The target was a condensation domain-containing protein from Archaea, and the sequence used may represent a single domain of it. The binder was a helical minibinder of 65 residues.

Target sequence: MPTSYQYDPALGTIDSFPTILHGRASFSFDINPESLQKALVSALASLRANPKSREITLTDRDGYLNGQLTFRVGIGNGDSFDILDSREEERVMNRIENRGPFKMLDLVFQLHYSVSDGRRHRVHEDHYILRLVFQPGRVEILVHHLKGIRRVEPDELIRLIIQELNVELTRDRYSQIGLEAVDIN

Starting binder: MTKEEALELIDEVIEKIREKFGSTERLEKRLAHIKENIERHIKSDDEDDVEDAFDFIYDLYMEVR

Modelled complex:
């Protein structure tokens, strides 16, 4: 276990979150905020560590593009984002434990789409930033699309994050959460 | 494939998607976003953006052919 903790007041957010939103969602929760945020950090680490077989969904239930989706995830540090690798995951967990849950978290997601279809190997990207606003018993999610053609839509990205969060919540013997409002633009 | 041919192909692809999945409010919003994003990328000065759009059209076409 680390024997020391250094407070970084910039950790968690970026200074200038965009005003244009391409997606919004919210959910309620009934567990303590610290436990929710620790489960969230674990879920983000799992997304980063585990490539997914990805079908691009055209409806709520169906999508049929073969390929692989991998994620690079970062957390706000004031003027940019730090990669959420195992060291940064530990720092974030320690921050939560020593200073309590964040009121706001800014995250970057770089989605990499790899397709090999016999012609050539192709790799494309979408970049998203998310702001999570933690309120008593409720989280608001704000999504801004930075770059790419939006192969994964904002609501689809949110659902992927919630799916992983629910895996972690179930592992920890907590009730799953459900999205209550989802809007894209 | 030319940019004009790509714009015509995306219209064909969108119609095939409607035929395969049926038309809902959510699907129509997604199809509008797809077309808008493809058109923007085809018009880009960055050849990587244009290639991204062509690849996306091809992938969608192969999905609904």
């Amino acid at each position: 276990m680390p024997t020391s903790y250094q407070y970084d007041p910039a950790l968690g957010t970026i200074d200038s979150f965009p005003t244009i939103l391409h997606g919004r969602a919210s959910f309620s929760f009934d567990i303590n905020p610290e436990s929710l945020q620790k489960a969230l950090v674990s879920a983000l680490a799992s997304l980063r560590a585990n490539p997914k077989s990805r079908e691009i969904t055209l409806t709520d239930r169906d999508g049929y593009l073969n390929g692989q989706l991998t994620f690079r995830v970062g957390i706000g540090n004031g003027d940019s984002f730090d990669i959420l690798d195992s060291r940064e995951e530990e720092r974030v967990m320690n921050r939560i434990e020593n200073r309590g849950p964040f009121k706001m978290l800014d995250l970057v997601f770089q989605l990499h789409y790899s397709v090999s279809d016999g012609r050539r190997h192709r790799v494309h990207e979408d970049h998203y930033i998310l702001r999570l606003v933690f309120q008593p018993g409720r989280v608001e999610i704000l999504v801004h699309h930075l770059k790419g053609i939006r192969r994964v839509e904002p609501d689809e990205l949110i659902r992927l994050i919630i799916q992983e969060l629910n895996v972690e919540l179930t592992r920890d013997r907590y009730s799953q959460i459900g999205l209550e409002a989802v809007d894209i633009n | 494939m030319t940019k004009e041919e790509a714009l015509e192909l995306i219209d064909e692809v969108i119609e095939k998607i409607r035929e395969k999945f049926g038309s809902t409010e959510r699907l129509e919003k997604r199809l509008a976003h797809i077309k808008e994003n493809i058109e923007r990328h085809i018009k880009s000065d960055d050849e990587d953006d244009v290639e991204d759009a062509f690849d996306f059209i091809y992938d969608l076409y192969m999905e609904v052919r």

All structures and binding outcomes described here were computed by a prediction model, not measured.

The target's site combined hydrophobic loop residues, L58 and I149, with an acidic patch (E153, D155, E156, D183) and a basic one (R120, R122, R151) around H124. At the start, the binder's first helix rested against target L58, its second ran from the acidic patch to target I149, and its third faced the basic patch. Each round edited the working design, meaning the best design up to that point.

## Round 1: F21L, R30Y, H41S, A53F

Binder F21 lay against target L58 and T59, while binder R30 formed a salt bridge with target E156. Binder H41 hydrogen-bonded to the backbone of target G148, and binder A53 grazed target I149.

With all four replaced, the binder was far less likely to bind, by the model, and the starting design was retained. The variant could not be placed reliably, so its contacts were unknown. Loss of the salt bridge was one possible cause.

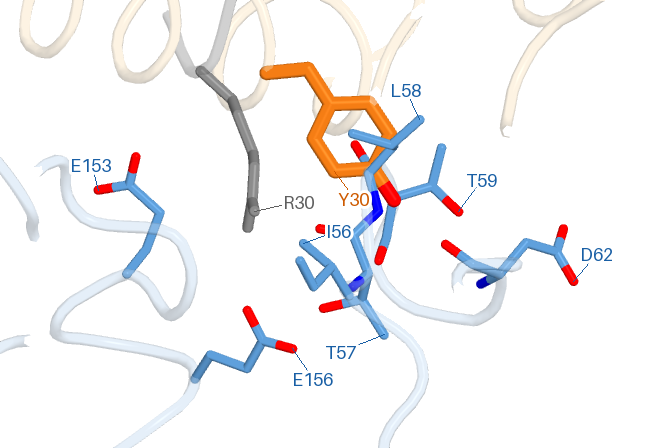
R30Y, overlaid on the earlier pose near target L58, E153 and E156, with the old side chain gray, the new one orange and target residues blue. The close-ups each come from a single predicted structure, whose polar contacts are dashed; the text counts only contacts that most of the models share.

## Round 2: H41F

Besides its hydrogen bond to target G148, binder H41 leaned on target I149 from the second helix.

Predicted affinity increased with phenylalanine, and the variant became the working design. Binder F41 gave up the hydrogen bond and packed against both target G148 and I149. Elsewhere, binder R26 gained a salt bridge to target E156, and binder D52 lost contact with target I149. A nonpolar ring probably suited this glycine and isoleucine surface better than a polar one.

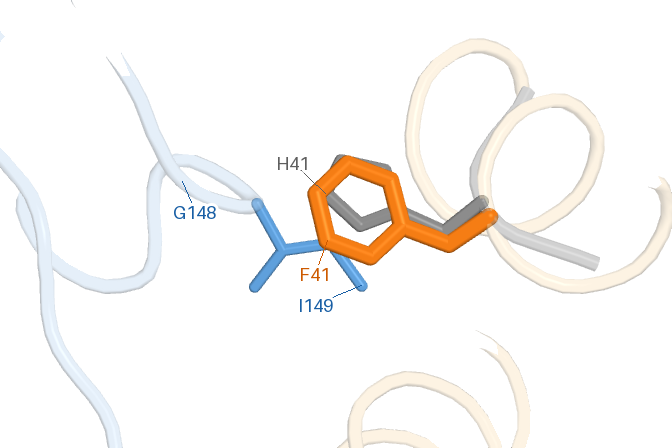
H41F beside target G148 and I149.

## Round 3: E63L

In the working design, binder E63, near the end of the third helix, touched target Y64.

Leucine was predicted to be harmless but offered no advantage, and it was not kept. It reached target L58 as well as Y64, while binder D55 lost its hydrogen bond to target H124 and binder R26 its bridge to target E156. Gains and losses may have cancelled.

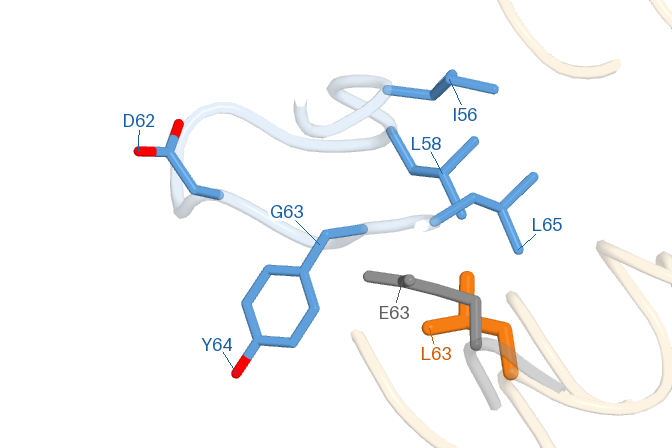
E63L among target L58, Y64 and L65.

## Round 4: K29H, R40S, Y58K, E63Y

Binder K29 paired with target D183 and lay along target I184. Binder R40 skimmed target G148, and binder Y58 and E63 touched target R119 and Y64, respectively.

Predicted affinity decreased, and the edits were dropped. Binder Y63 added packing against target L58 and G63 and a hydrogen bond to the latter's backbone. However, binder H29 lost the salt bridge, and binder S40 and K58 made no lasting contact. Histidine, being shorter and mostly neutral, was plausibly a poor partner for aspartate, though its effect was not isolated.

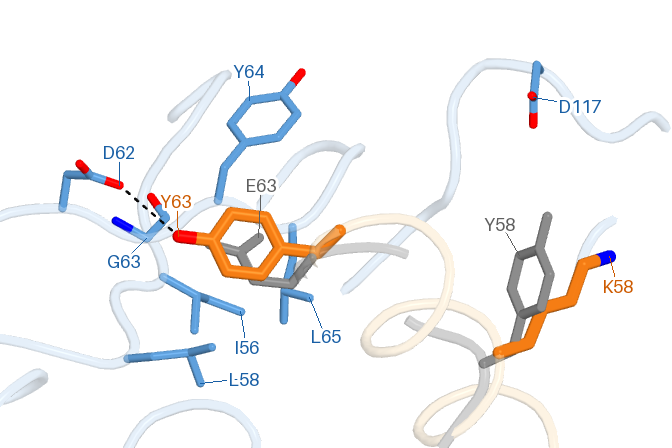
E63Y and Y58K with target L58, G63, Y64 and D117.

## Round 5: F56Y

Binder F56, in the third helix, sat against target I149 and R151.

Tyrosine left predicted affinity essentially unchanged, so the working design stayed as it was. The new ring met the same residues, suggesting that its hydroxyl was accommodated but added little.

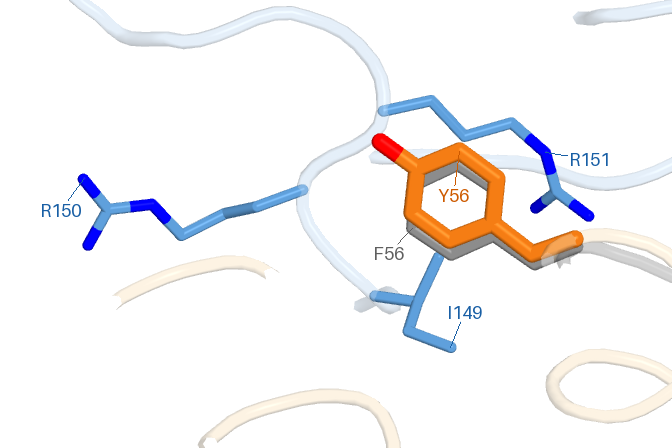
F56Y next to target I149, R150 and R151.

## Round 6: R26Y, I38V, D49E, F56Y

Binder R26 formed salt bridges with target D155 and E156 but also lay near the positive target R159. Binder I38 brushed target I149, binder D49 had no stable partner on the target, and binder F56 still met target I149 and R151.

The combination was predicted to be helpful, and all four edits entered the working design. Binder Y26 packed against target D155 and hydrogen-bonded to it, while contacts at the other edited positions were unchanged. Some contacts elsewhere disappeared, including the hydrogen bond from binder D52 to target H124. Relief of repulsion from target R159 was a reasonable explanation, but R26Y was never tested alone.

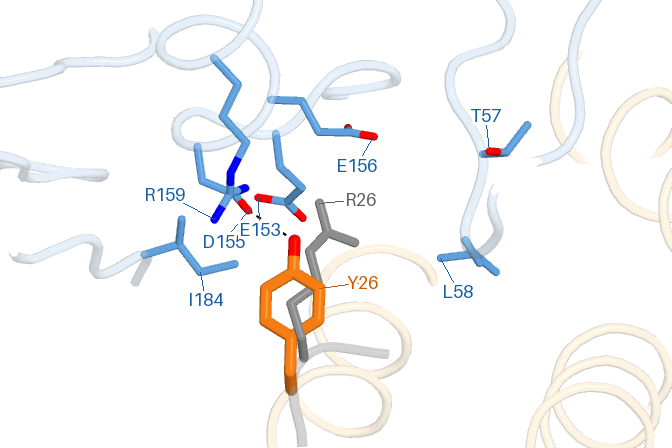
R26Y with target D155, E156 and R159.

## Round 7: K20W, R30H, D52S, E63T

Binder R30 now bridged to target E153 and E156, and binder D52 to target R151. Binder K20 sat near the like-charged target R61, while binder E63 no longer held a consistent contact.

Predicted affinity fell sharply, and the variant was discarded. The model found no dependable arrangement for the complex. Removing charged partners for both the acidic and basic patches was a likely cause, although the other edits could have contributed.

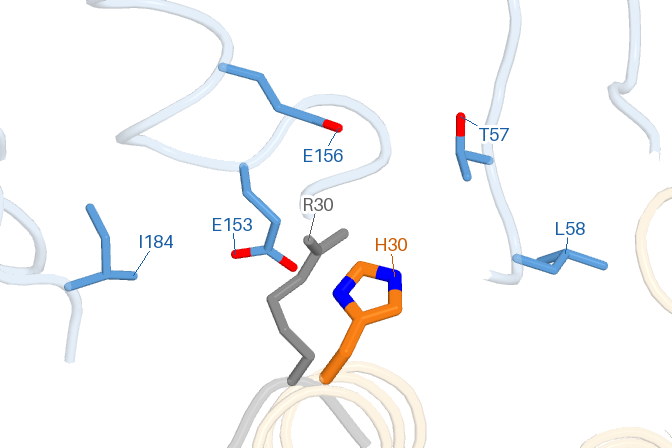
R30H, superimposed on the earlier pose, near target E153 and E156.

## Round 8: K20E, K29R, R40E, M62Y

Binder K29 made a salt bridge to target D183 and a hydrogen bond to the backbone of target I184. Binder K20 neighboured target R61, binder R40 grazed target G148, and binder M62 had no regular contact.

By the model, this variant was much less likely to bind, and it was set aside. Binder R29 still touched target I184 but lost both polar interactions, and the other new residues did not engage the target. As in round 4, lysine may have fitted position 29 best. The added negative charge might also have disfavoured a partly acidic site.

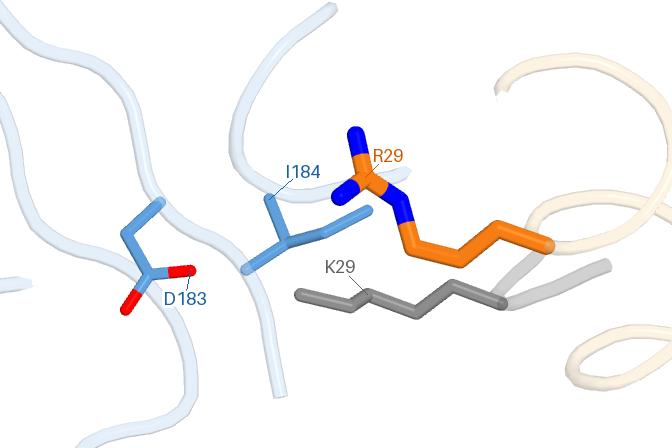
K29R beside target D183 and I184.

## Round 9: Y58E

Binder Y58, in the third helix, had lost its contact with target R119 in round 6.

Glutamate made no appreciable difference to predicted affinity and was not adopted. It also found no partner, although neighbouring binder D59 came to touch target L65. The position appeared to be peripheral.

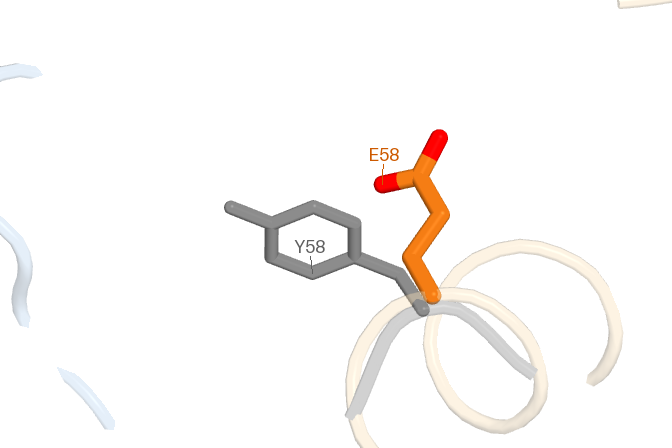
Y58E, with no target residue near enough to be drawn.

## Round 10: M62K

Binder M62, a helical turn farther along, made no persistent contact with the target.

The edit was predicted to be neutral, and methionine stayed. The lysine approached the positive target R122, but a flexible side chain at the edge of an interface could probably tolerate that proximity.

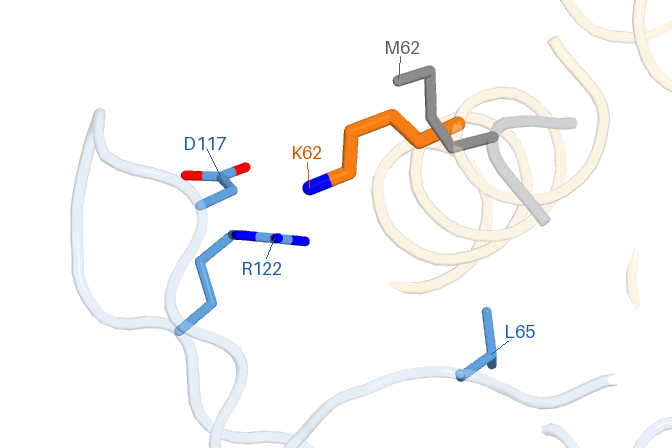
M62K near target L65, D117 and R122.

## Round 11: L27A, A53I, D55L, E63D

Binder D55 rested on target H124 and hydrogen-bonded to it. Binder L27 and A53 lightly touched target L58 and I149, respectively, and binder E63 was unengaged.

Together the edits were predicted to be very harmful, and none was kept. No trustworthy binding geometry emerged. Loss of the hydrogen bond was a candidate cause, but this round could not separate it from the other changes.

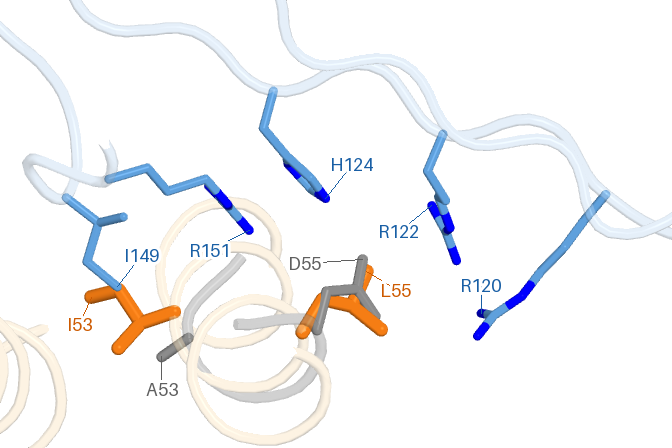
D55L and A53I, overlaid on the earlier pose, with target R122, H124, I149 and R151.

## Round 12: I17M

Binder I17, in the first helix, made a hydrophobic contact with target L58.

Predicted affinity held about level, and isoleucine was retained. Methionine covered the same leucine, suggesting that either nonpolar side chain could serve. A new salt bridge from binder D59 to target R54 brought no evident net benefit.

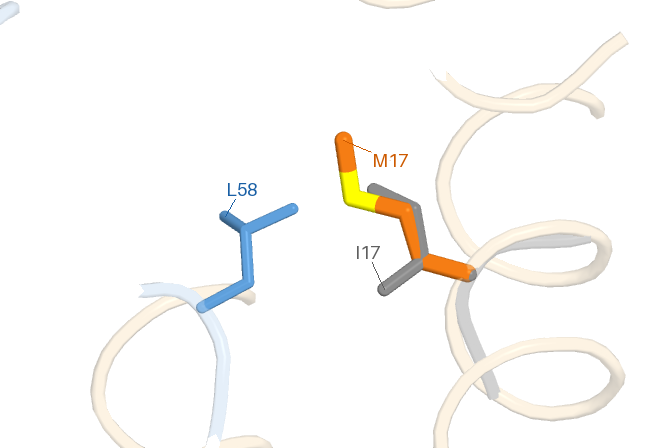
I17M against target L58.

## Round 13: I17V, E51D, D52I, Y56Q

Binder D52 touched target H124 and held target R151 through a salt bridge and a backbone hydrogen bond. Binder Y56 covered target I149 and R151, binder I17 met target L58, and binder E51 had no stable contact.

A large decrease in predicted affinity followed, leaving the working design unchanged. The variant's position on the target was too uncertain to read contacts from. Removing both the carboxylate and the ring beside target R151 may have undone that part of the interface.

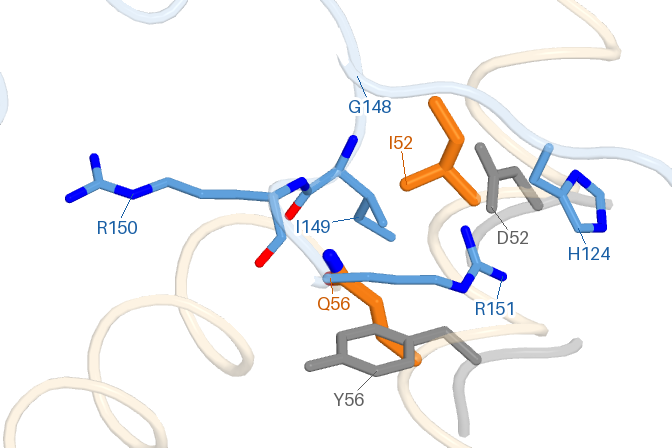
D52I and Y56Q, superimposed on the earlier pose, with target H124, I149 and R151.

## Round 14: K20R, F21L, F41I, A53I

Binder F21 covered target L58 and T59, and binder F41 covered target G148 and I149. Binder K20 lay near target R61, and binder A53 just reached target I149.

The model made this variant far less likely to bind, and it was rejected. The binder shifted on the target: its L21 only brushed target I56 and T57, its I41 and I53 both met target I149, and its R20 had no lasting contact. Smaller aliphatic groups perhaps could not replace the broad rings, or the added bulk at position 53 may have displaced the binder.

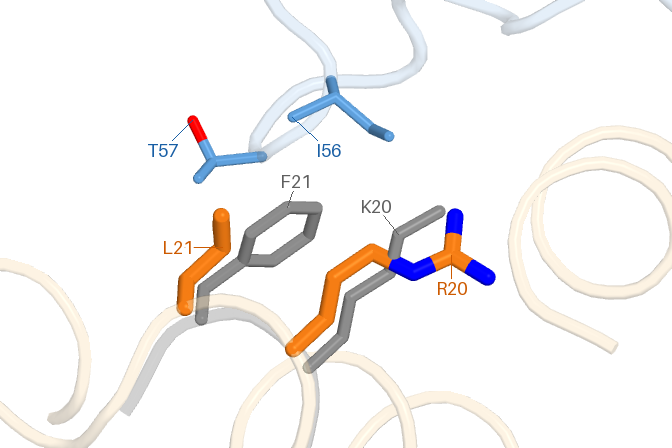
F21L and K20R near target I56 and T57, with the old binder overlaid on the new pose.

## Round 15: D55L

Binder D55, the hydrogen-bonding partner of target H124, was now replaced on its own.

Predicted affinity decreased greatly, and aspartate was kept. Leucine lost the contact with target H124 and only skimmed target V123 and R151. A new bridge from binder D59 to target R151 did not compensate. This polar, basic surface probably favoured a carboxylate, and the edit alone could have accounted for the outcome of round 11.

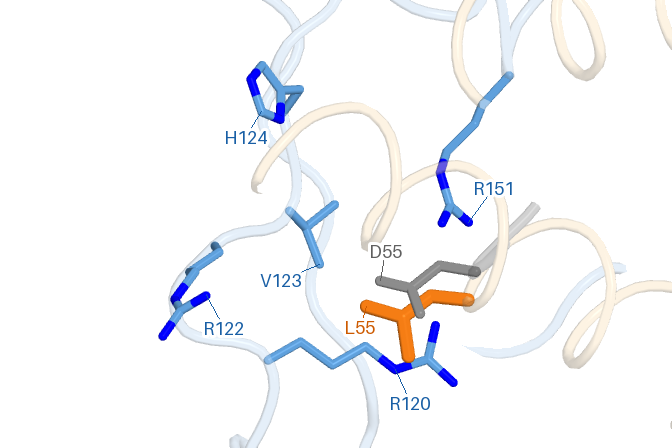
D55L among target R122, V123, H124 and R151.

## The final design and its interface

The best design overall came from round 6 and carried R26Y, I38V, H41F, D49E and F56Y. By the model, it was far more likely to bind than the starting design, and its interface was predicted with confidence.

Final binder: MTKEEALELIDEVIEKIREKFGSTEYLEKRLAHIKENVERFIKSDDEDEVEDAFDYIYDLYMEVR

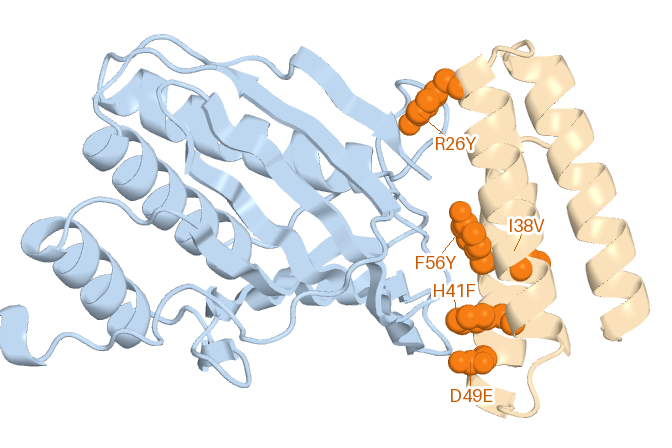
The final complex, with the target pale blue, the binder pale orange and side chains that differ from the start as orange spheres.

The predictions favoured nonpolar cover for the target's hydrophobic loops. Target L58 was met by binder F21 and by isoleucine or methionine at position 17. Target I149 was met by binder F41, the only edit predicted to help on its own, and by phenylalanine or tyrosine at position 56.

Around these contacts, the predictions favoured complementary polar groups: binder K29 and R30 toward the acidic patch, binder D52 toward target R151, and binder D55 toward target H124. A neutral tyrosine at binder position 26 may have suited the mixed charges of target D155 and R159. Binder positions 58, 62 and 63 tolerated the single edits tried, without predicted gain.

The clearest change to avoid was a hydrophobic leucine in place of binder D55. On the weaker evidence of combined edits, the predictions also disfavoured replacing binder K29, R30 or D52, or giving up the aromatic rings at binder positions 21, 41 and 56.